# Interface mutations in a minibinder against a MarR family regulator

The starting design was a 71-residue helical minibinder that sat against a largely helical surface of its target, a DNA-binding MarR family transcriptional regulator from Actinomycetes. All structures and outcomes were computed predictions, with no experimental check.

Target sequence: MATSTTSNATGRGQAGAAPALDEILTSTARLRVCAYLSGCEEADFKAVQDFCELTQSNLSKNVTVLAERGYVEVSKVASGRYTKTRLRLTEAGQTALHAHVAALQDIVDSARTHQGAG

Starting design: SDAAGDSSSEKRRFERQFEGLQQFAARMMRRLRKKGELTGAVIRWFLRALPQVAPHLKAKGLIPPDASADQ

This is the structural model for those sequences.
């Protein structure tokens, strides 16, 4: 019987300012991709792979999830005789990233208060 | 033990995620600096998206002590 009455009793419908921990961004890989892209206008897939320290398959899988959610836009650009994949963070992705990291900060600040660490 | 998975365990998970983000941001700043691409404009753009990592980056000496998203 581990289900205690610890559920919060807020009782109100979700206000627009509810905590914004985003299930999509709780993944370390996806958070890194969005964080890197937030500092770029657009990046080559290989650059994102290298900066985020992800394998090609892991990045591809996570970009698919991000694109399906509308956080990342994928473009194919002809480059001579081959095609480059370019990535950018959408406005929705930028917003989701800000909200998620703000929520992380709030959790960290709360934990620091309880620990008494300064 | 580890099965106590209440709000305390969840908080630790997110604390680790935030710390990981700080370390990632630091590595990114170092790599951009090495490439000669860490300009004030780039710092301002990045901190606009992730202002919460600024103290860590300043402590590491990777961005100026007075850097912020608004400058």
């Amino acid at each position: 019987m581990a289900t205690s009455t610890t559920s919060n009793a807020t009782g109100r419908g979700q206000a627009g300012a509810a905590p914004a921990l985003d299930e999509i961004l709780t993944s370390t890989a996806r958070l890194r991709v969005c964080a890197y892209l937030s500092g770029c206008e657009e990046a080559d897939f290989k650059a994102v792979q290298d900066f985020c320290e992800l394998t090609q398959s892991n990045l591809s899988k996570n970009v698919t999830v991000l694109a399906e959610r509308g956080y990342v836009e994928v473009s194919k650009v002809a480059s001579g005789r081959y095609t480059k994949t370019r990535l950018r963070l959408t406005e929705a992705g930028q917003t989701a990233l800000h909200a998620h990291v703000a929520a992380l900060q709030d959790i960290v600040d709360s934990a620091r208060t309880h620990q008494g660490a300064g | 033990s580890d099965a106590a998975g209440d709000s305390s365990s969840e908080k630790r998970r997110f604390e680790r995620q935030f710390e990981g983000l700080q370390q990632f941001a630091a590595r990114m700043m170092r790599r951009l600096r090495k490439k000669g691409e860490l300009t004030g404009a780039v710092i301002r753009w990045f901190l606009r998206a992730l202002p919460q990592v600024a103290p860590h980056l300043k402590a590491k000496g990777l961005i100026p002590p007075d850097a912020s998203a608004d400058q």

The binder's first helix laid Phe14, Phe18 and Leu21 against a hydrophobic patch that included target Val101, Leu104 and Ile107. Farther along, its Phe24 and Met28 met target Tyr36, while binder Leu50 and Gln52 reached target Val101 from a loop and the third helix. Each trial was made from, and compared with, the best design so far, called the baseline.

Trial 1. Binder phenylalanine 14 and glutamine 52 were both mutated to leucine. Phe14 had touched target Leu21, Thr26, Leu104 and Ile107, and Gln52 target Val101, Ala102 and Gln105. The predicted verdict was worsened binding. Leu52 kept the same partners and binder Phe24 gained target Phe51, but Leu14 no longer reached Thr26. The smaller side chain may have filled its site less well, although neither mutation was isolated.

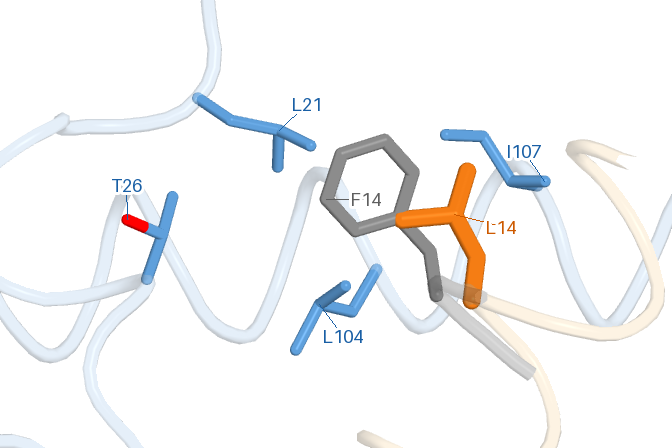
Phenylalanine 14 (gray) to leucine (orange), with target Leu21, Thr26, Leu104 and Ile107 in blue. Each close-up shows one of several predicted models, with close polar atoms joined by dashes; the discussion ignores those that don't recur across predictions.

Trial 2. Phenylalanine 18 to histidine was paired with alanine 49 to isoleucine. Phe18 had rested on target Val101, Leu104, Gln105 and Val108, while Ala49, in the second helix, grazed target Ser38, Gln94 and His98. Predicted affinity declined steeply from the baseline, and the binder could not be placed reliably. A polar ring on a hydrophobic patch or crowding at position 49 could have been responsible.

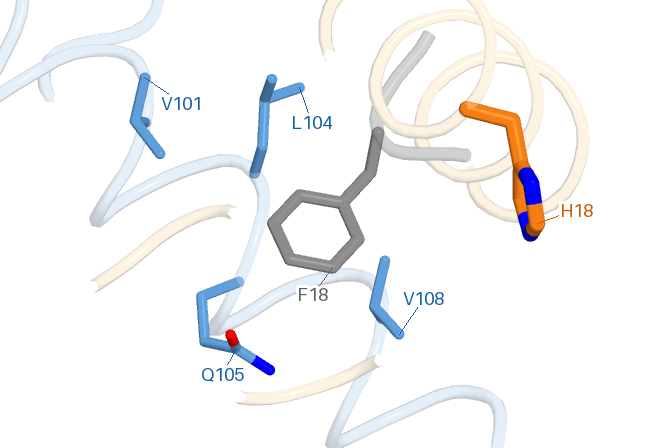
Phenylalanine 18 to histidine, overlaid on the baseline pose beside target Val101, Leu104, Gln105 and Val108.

Trial 3. Arginine 31, in the first helix, was mutated to phenylalanine. It had touched target Phe51 and hydrogen-bonded to the backbone of target Asp50. Were the binder to take on this mutation, the prediction indicated, binding would improve, and it was carried forward. Phe31 stayed against Phe51, which binder Phe24 and Arg27 now also engaged. An aromatic cluster plausibly outweighed the lost hydrogen bonds, including those from binder Gln17 to target Leu25 and His100.

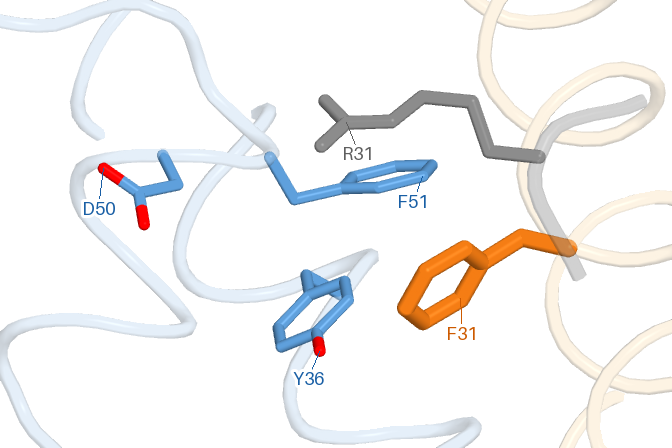
Arginine 31 to phenylalanine, with target Tyr36, Asp50 and Phe51.

Trial 4. Arginine 27 to valine was combined with alanine 49 to threonine. Arg27 had lain against target Phe51 and hydrogen-bonded to its backbone, and Ala49 had touched target Gln94. Checked in silico, the pair looked like a major downgrade. No dependable pose emerged, but short, branched valine could not have kept that hydrogen bond and generally suits helices poorly.

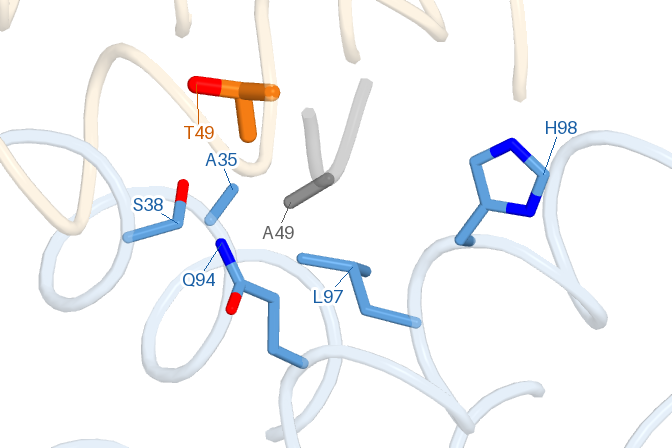
Alanine 49 to threonine, overlaid on the baseline pose near target Ser38, Gln94 and Leu97.

Trial 5. Tryptophan 45, in the second helix, was mutated to arginine. Its backbone had hydrogen-bonded to target Gln94. The computed verdict was improved binding, and Arg45 joined the baseline. The new side chain lay against target Ser38. A flexible, positive residue may have suited the nearby target Glu41, although no salt bridge appeared at this stage.

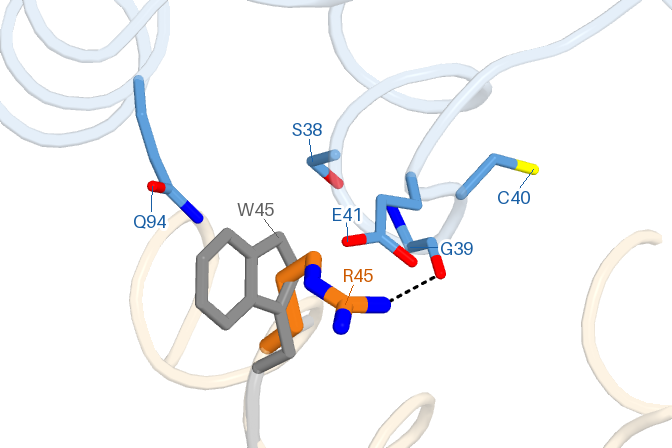
Tryptophan 45 to arginine, with target Ser38, Gly39, Glu41 and Gln94.

Trial 6. Alanine 49, now against target Leu97, was mutated to threonine alone. Predicted affinity showed no real departure from the baseline, which was kept. Thr49 added target Ser38 and Gln94 to its partners, and binder Phe46 also reached Ser38, without evident benefit. This tolerance pointed to Val27 as the likelier problem in trial 4, though the baselines differed.

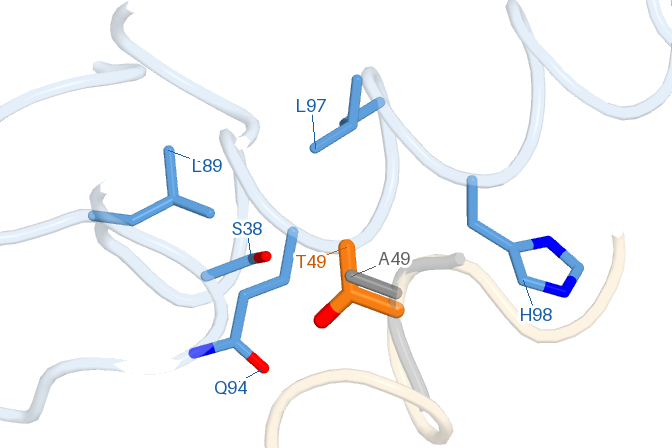
Alanine 49 to threonine, with target Ser38, Gln94, Leu97 and His98.

Trial 7. Glutamine 52, lying across target Val101, Ala102 and Gln105, was mutated to methionine. Were the binder to adopt it, essentially no change in binding would be expected, so the baseline stood. Met52 retained those partners and added target His98, suggesting that the glutamine amide was dispensable.

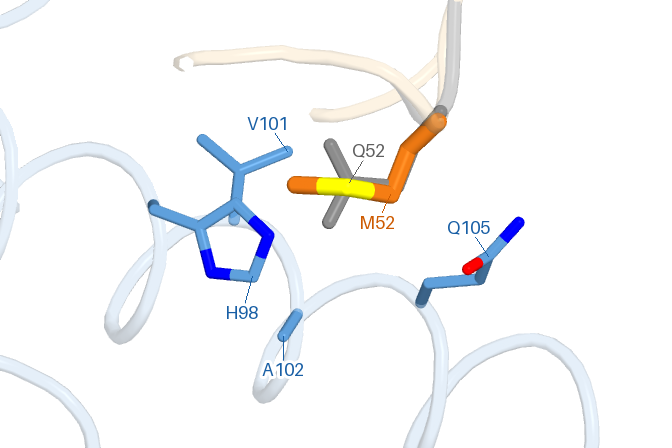
Glutamine 52 to methionine, with target His98, Val101, Ala102 and Gln105.

Trial 8. Proline 51, which began the third helix and touched target His98, was mutated to glutamine. In silico, this looked like a severe downgrade, and the binder's placement became uncertain. The rigid proline ring may have set the local backbone shape as well as providing a contact.

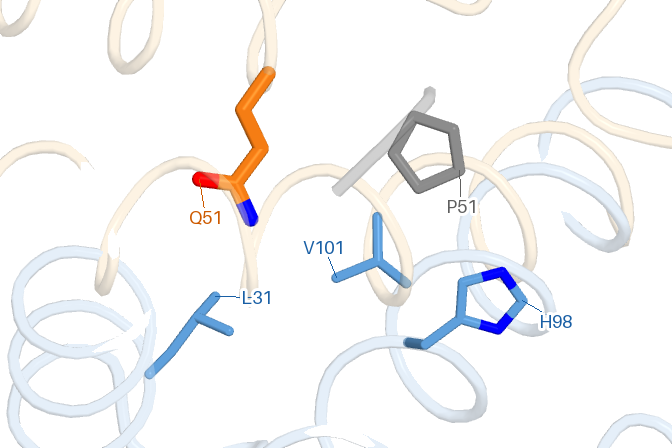
Proline 51 to glutamine, overlaid on the baseline pose near target Leu31, His98 and Val101.

Trial 9. Phenylalanines 14 and 18 were both mutated to leucine. Phe14 had contacted target Leu21, Leu104 and Ile107, and Phe18 target Val101, Leu104 and Gln105. The predicted verdict was steady binding, and neither mutation was kept. Leu14 held the same partners, whereas Leu18 touched Gln105 and Val108. Aliphatic side chains apparently sufficed, which cast doubt on Leu14 as the sole cause of the decline in trial 1.

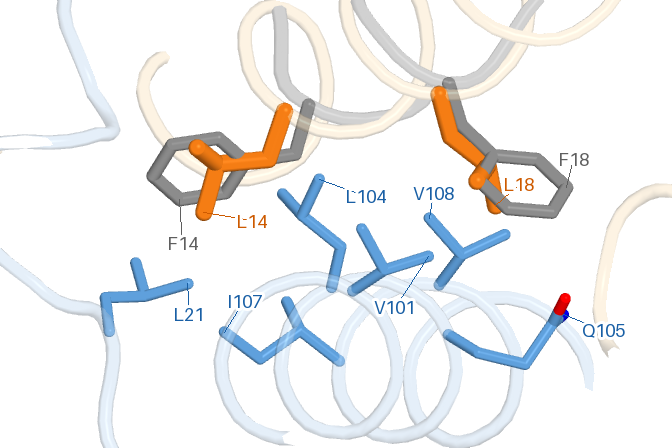
Phenylalanines 14 and 18 to leucine, with target Leu21, Leu104, Gln105, Ile107 and Val108.

Trial 10. Lysine 11 to serine accompanied glutamate 15 to aspartate, both in the first helix. Lys11 had leaned on target Ile107 and Ala111, and Glu15 on target Val108. Modelled affinity fell far below the baseline, with no trustworthy pose. Both replacements were shorter and less favorable to a helix, so lost reach or fraying was plausible.

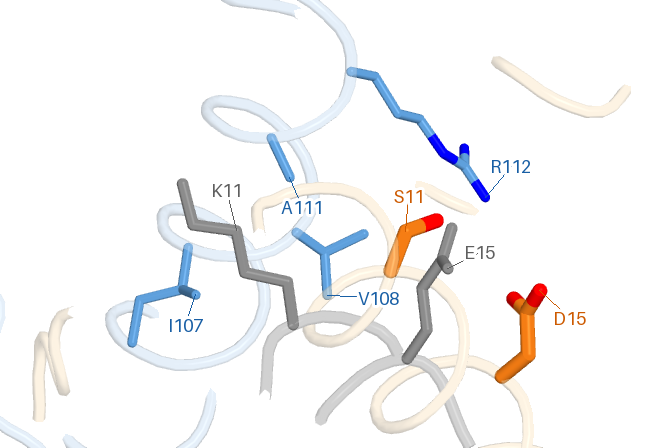
Lysine 11 to serine and glutamate 15 to aspartate, overlaid on the baseline pose near target Ile107, Val108 and Ala111.

Trial 11. Phenylalanine 18, against target Val101, Leu104 and Gln105, was mutated to tryptophan. Were the binder to carry this ring, predicted binding would stay about the same, and the mutation was set aside. Trp18 kept those contacts and reached target Val108, so the site seemed to accept extra bulk without rewarding it.

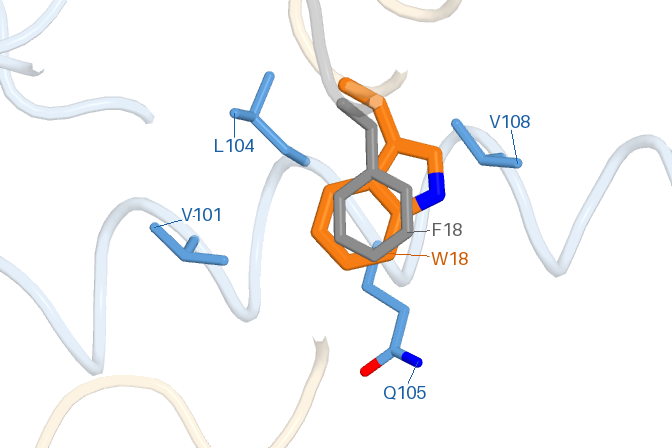
Phenylalanine 18 to tryptophan, with target Val101, Leu104, Gln105 and Val108.

Trial 12. Glutamine 17, which touched target Leu104 from the first helix, was mutated to tryptophan. The computational check suggested a large downgrade and gave no reliable binding arrangement. The bulky ring probably fitted poorly where the starting design's slender amide had hydrogen-bonded to the target backbone.

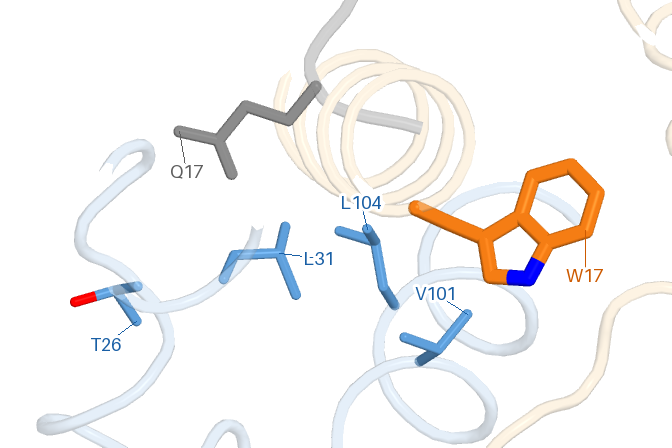
Glutamine 17 to tryptophan, overlaid on the baseline pose near target Thr26, Leu31 and Leu104.

Trial 13. Lysine 11 to leucine was paired with arginine 27 to glutamate. Lys11 had touched target Ile107 and Ala111, and Arg27 had hydrogen-bonded to the backbone of target Phe51. The modelled verdict was steady binding, leaving the baseline in place. Leu11 kept only Ala111, Glu27 merely brushed Phe51, and binder Gln52 gained a hydrogen bond to the target His98 backbone. Neither positive charge seemed essential, so trial 4 more likely reflected valine's shape than a lost bond.

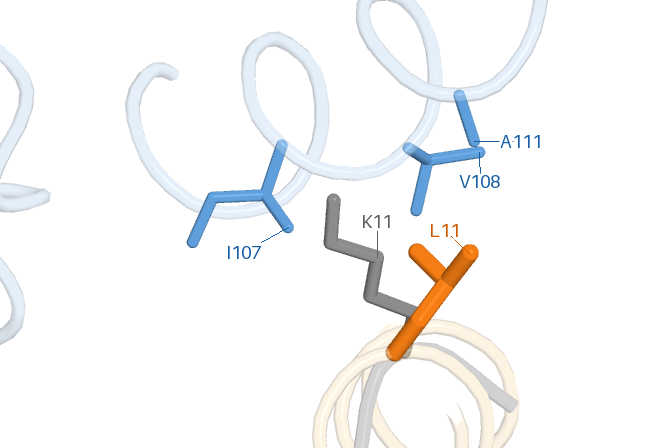
Lysine 11 to leucine, with target Ile107, Val108 and Ala111.

Trial 14. Alanine 49 to serine was combined with glutamine 52 to alanine. Ala49 had touched target Leu97, and Gln52 target Val101, Ala102 and Gln105. Computed affinity stayed level with the baseline, which was retained. Ser49 kept Leu97 and Ala52 kept only Gln105. Binder Leu32 met target Cys40 and binder Arg45 formed a salt bridge with target Glu41, possibly offsetting the lost packing.

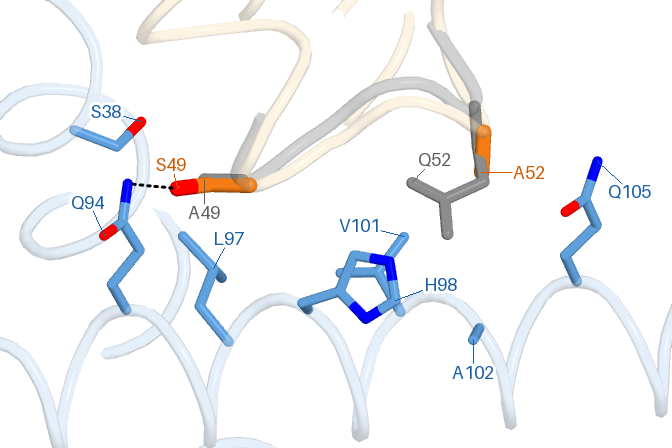
Alanine 49 to serine and glutamine 52 to alanine, with target Leu97, Val101, Ala102 and Gln105.

Trial 15. Two loop residues were mutated, aspartate 2 to valine and leucine 50 to asparagine. Asp2 had made no lasting contact, while Leu50 had touched target Ala35, Leu97 and Val101. Were the binder to take on both, improved binding would be expected, and both were carried forward. Asn50 kept Leu97 and hydrogen-bonded to target Ser38. Binder Lys11 gained a hydrogen bond to target Ser110, while binder Phe18 lost target Val101. Val2 found no stable partner, making Asn50 the likelier contributor, though it was not tested alone.

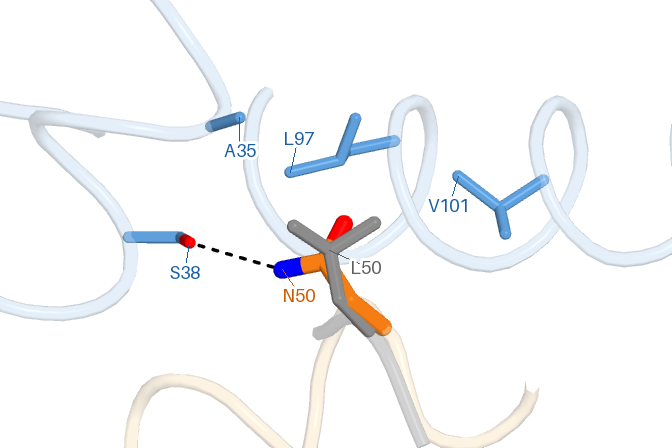
Leucine 50 to asparagine, with target Ala35, Ser38, Leu97 and Val101.

Trial 16. Arginine 13 to tyrosine accompanied glutamine 17 to tryptophan. Both original residues had hydrogen-bonded to the backbone of target Thr26. In this baseline Gln17 also bonded to target His100 and the Leu25 backbone, and lay against Thr26, Leu31 and Leu104. Checked in silico, the pair looked like a steep downgrade. Tyr13 made no persistent contact, Trp17 touched Thr26 and Leu104 without hydrogen bonds, and binder Lys11 and Phe14 lost contacts. Together with trial 12, this implicated the tryptophan.

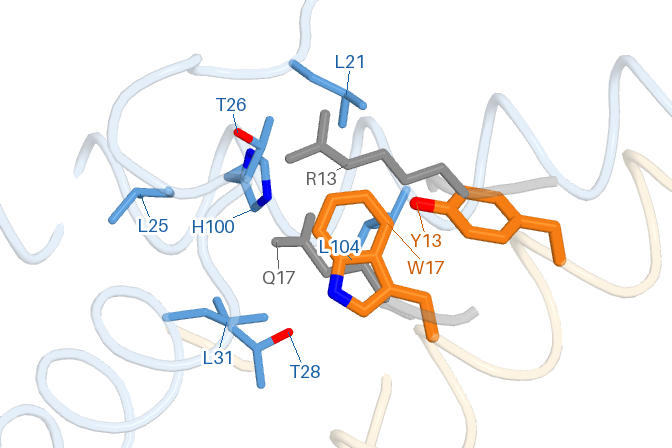
Arginine 13 to tyrosine and glutamine 17 to tryptophan, with target Leu25, Thr26, His100 and Leu104.

The best design came from trial 15 and carried Val2, Phe31, Arg45 and Asn50. Its predicted binding was far better than that of the start, and its interface was modelled with confidence.

Final design: SVAAGDSSSEKRRFERQFEGLQQFAARMMRFLRKKGELTGAVIRRFLRANPQVAPHLKAKGLIPPDASADQ

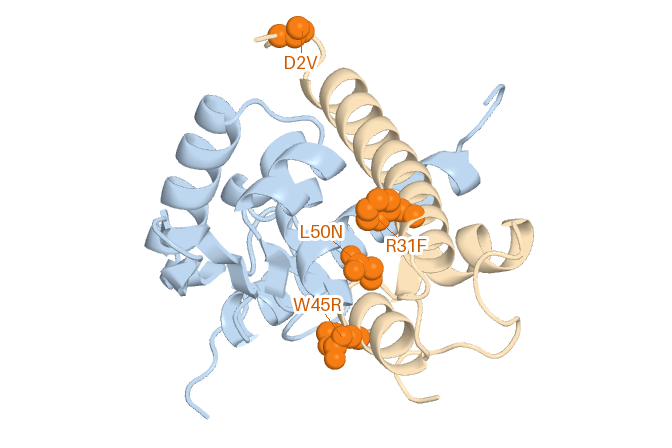
The final complex, with the target pale blue, the binder pale orange and side chains that differ from the start as orange spheres.

Overall, the predictions favored a hydrophobic face on the binder's first helix. Positions 14 and 18 covered the patch around target Leu104 and accepted leucine together, or tryptophan at 18. Binder Phe24, Met28 and Phe31 gathered around target Phe51, with phenylalanine preferred to arginine at 31. Polar side chains suited the target's polar groups: Gln17 at the backbone of target Leu25 and Thr26, Arg45 beside target Glu41, and probably Asn50 at target Ser38. Position 49 tolerated small residues, and position 52 methionine or alanine.

The predictions disfavored tryptophan at binder position 17 and glutamine in place of Pro51. Paired mutations argued less firmly against valine at 27, shortening positions 11 and 15 together, combining His18 with Ile49, and combining Leu14 with Leu52. Extra contacts alone, as at positions 18, 49 and 52, did not improve predicted binding.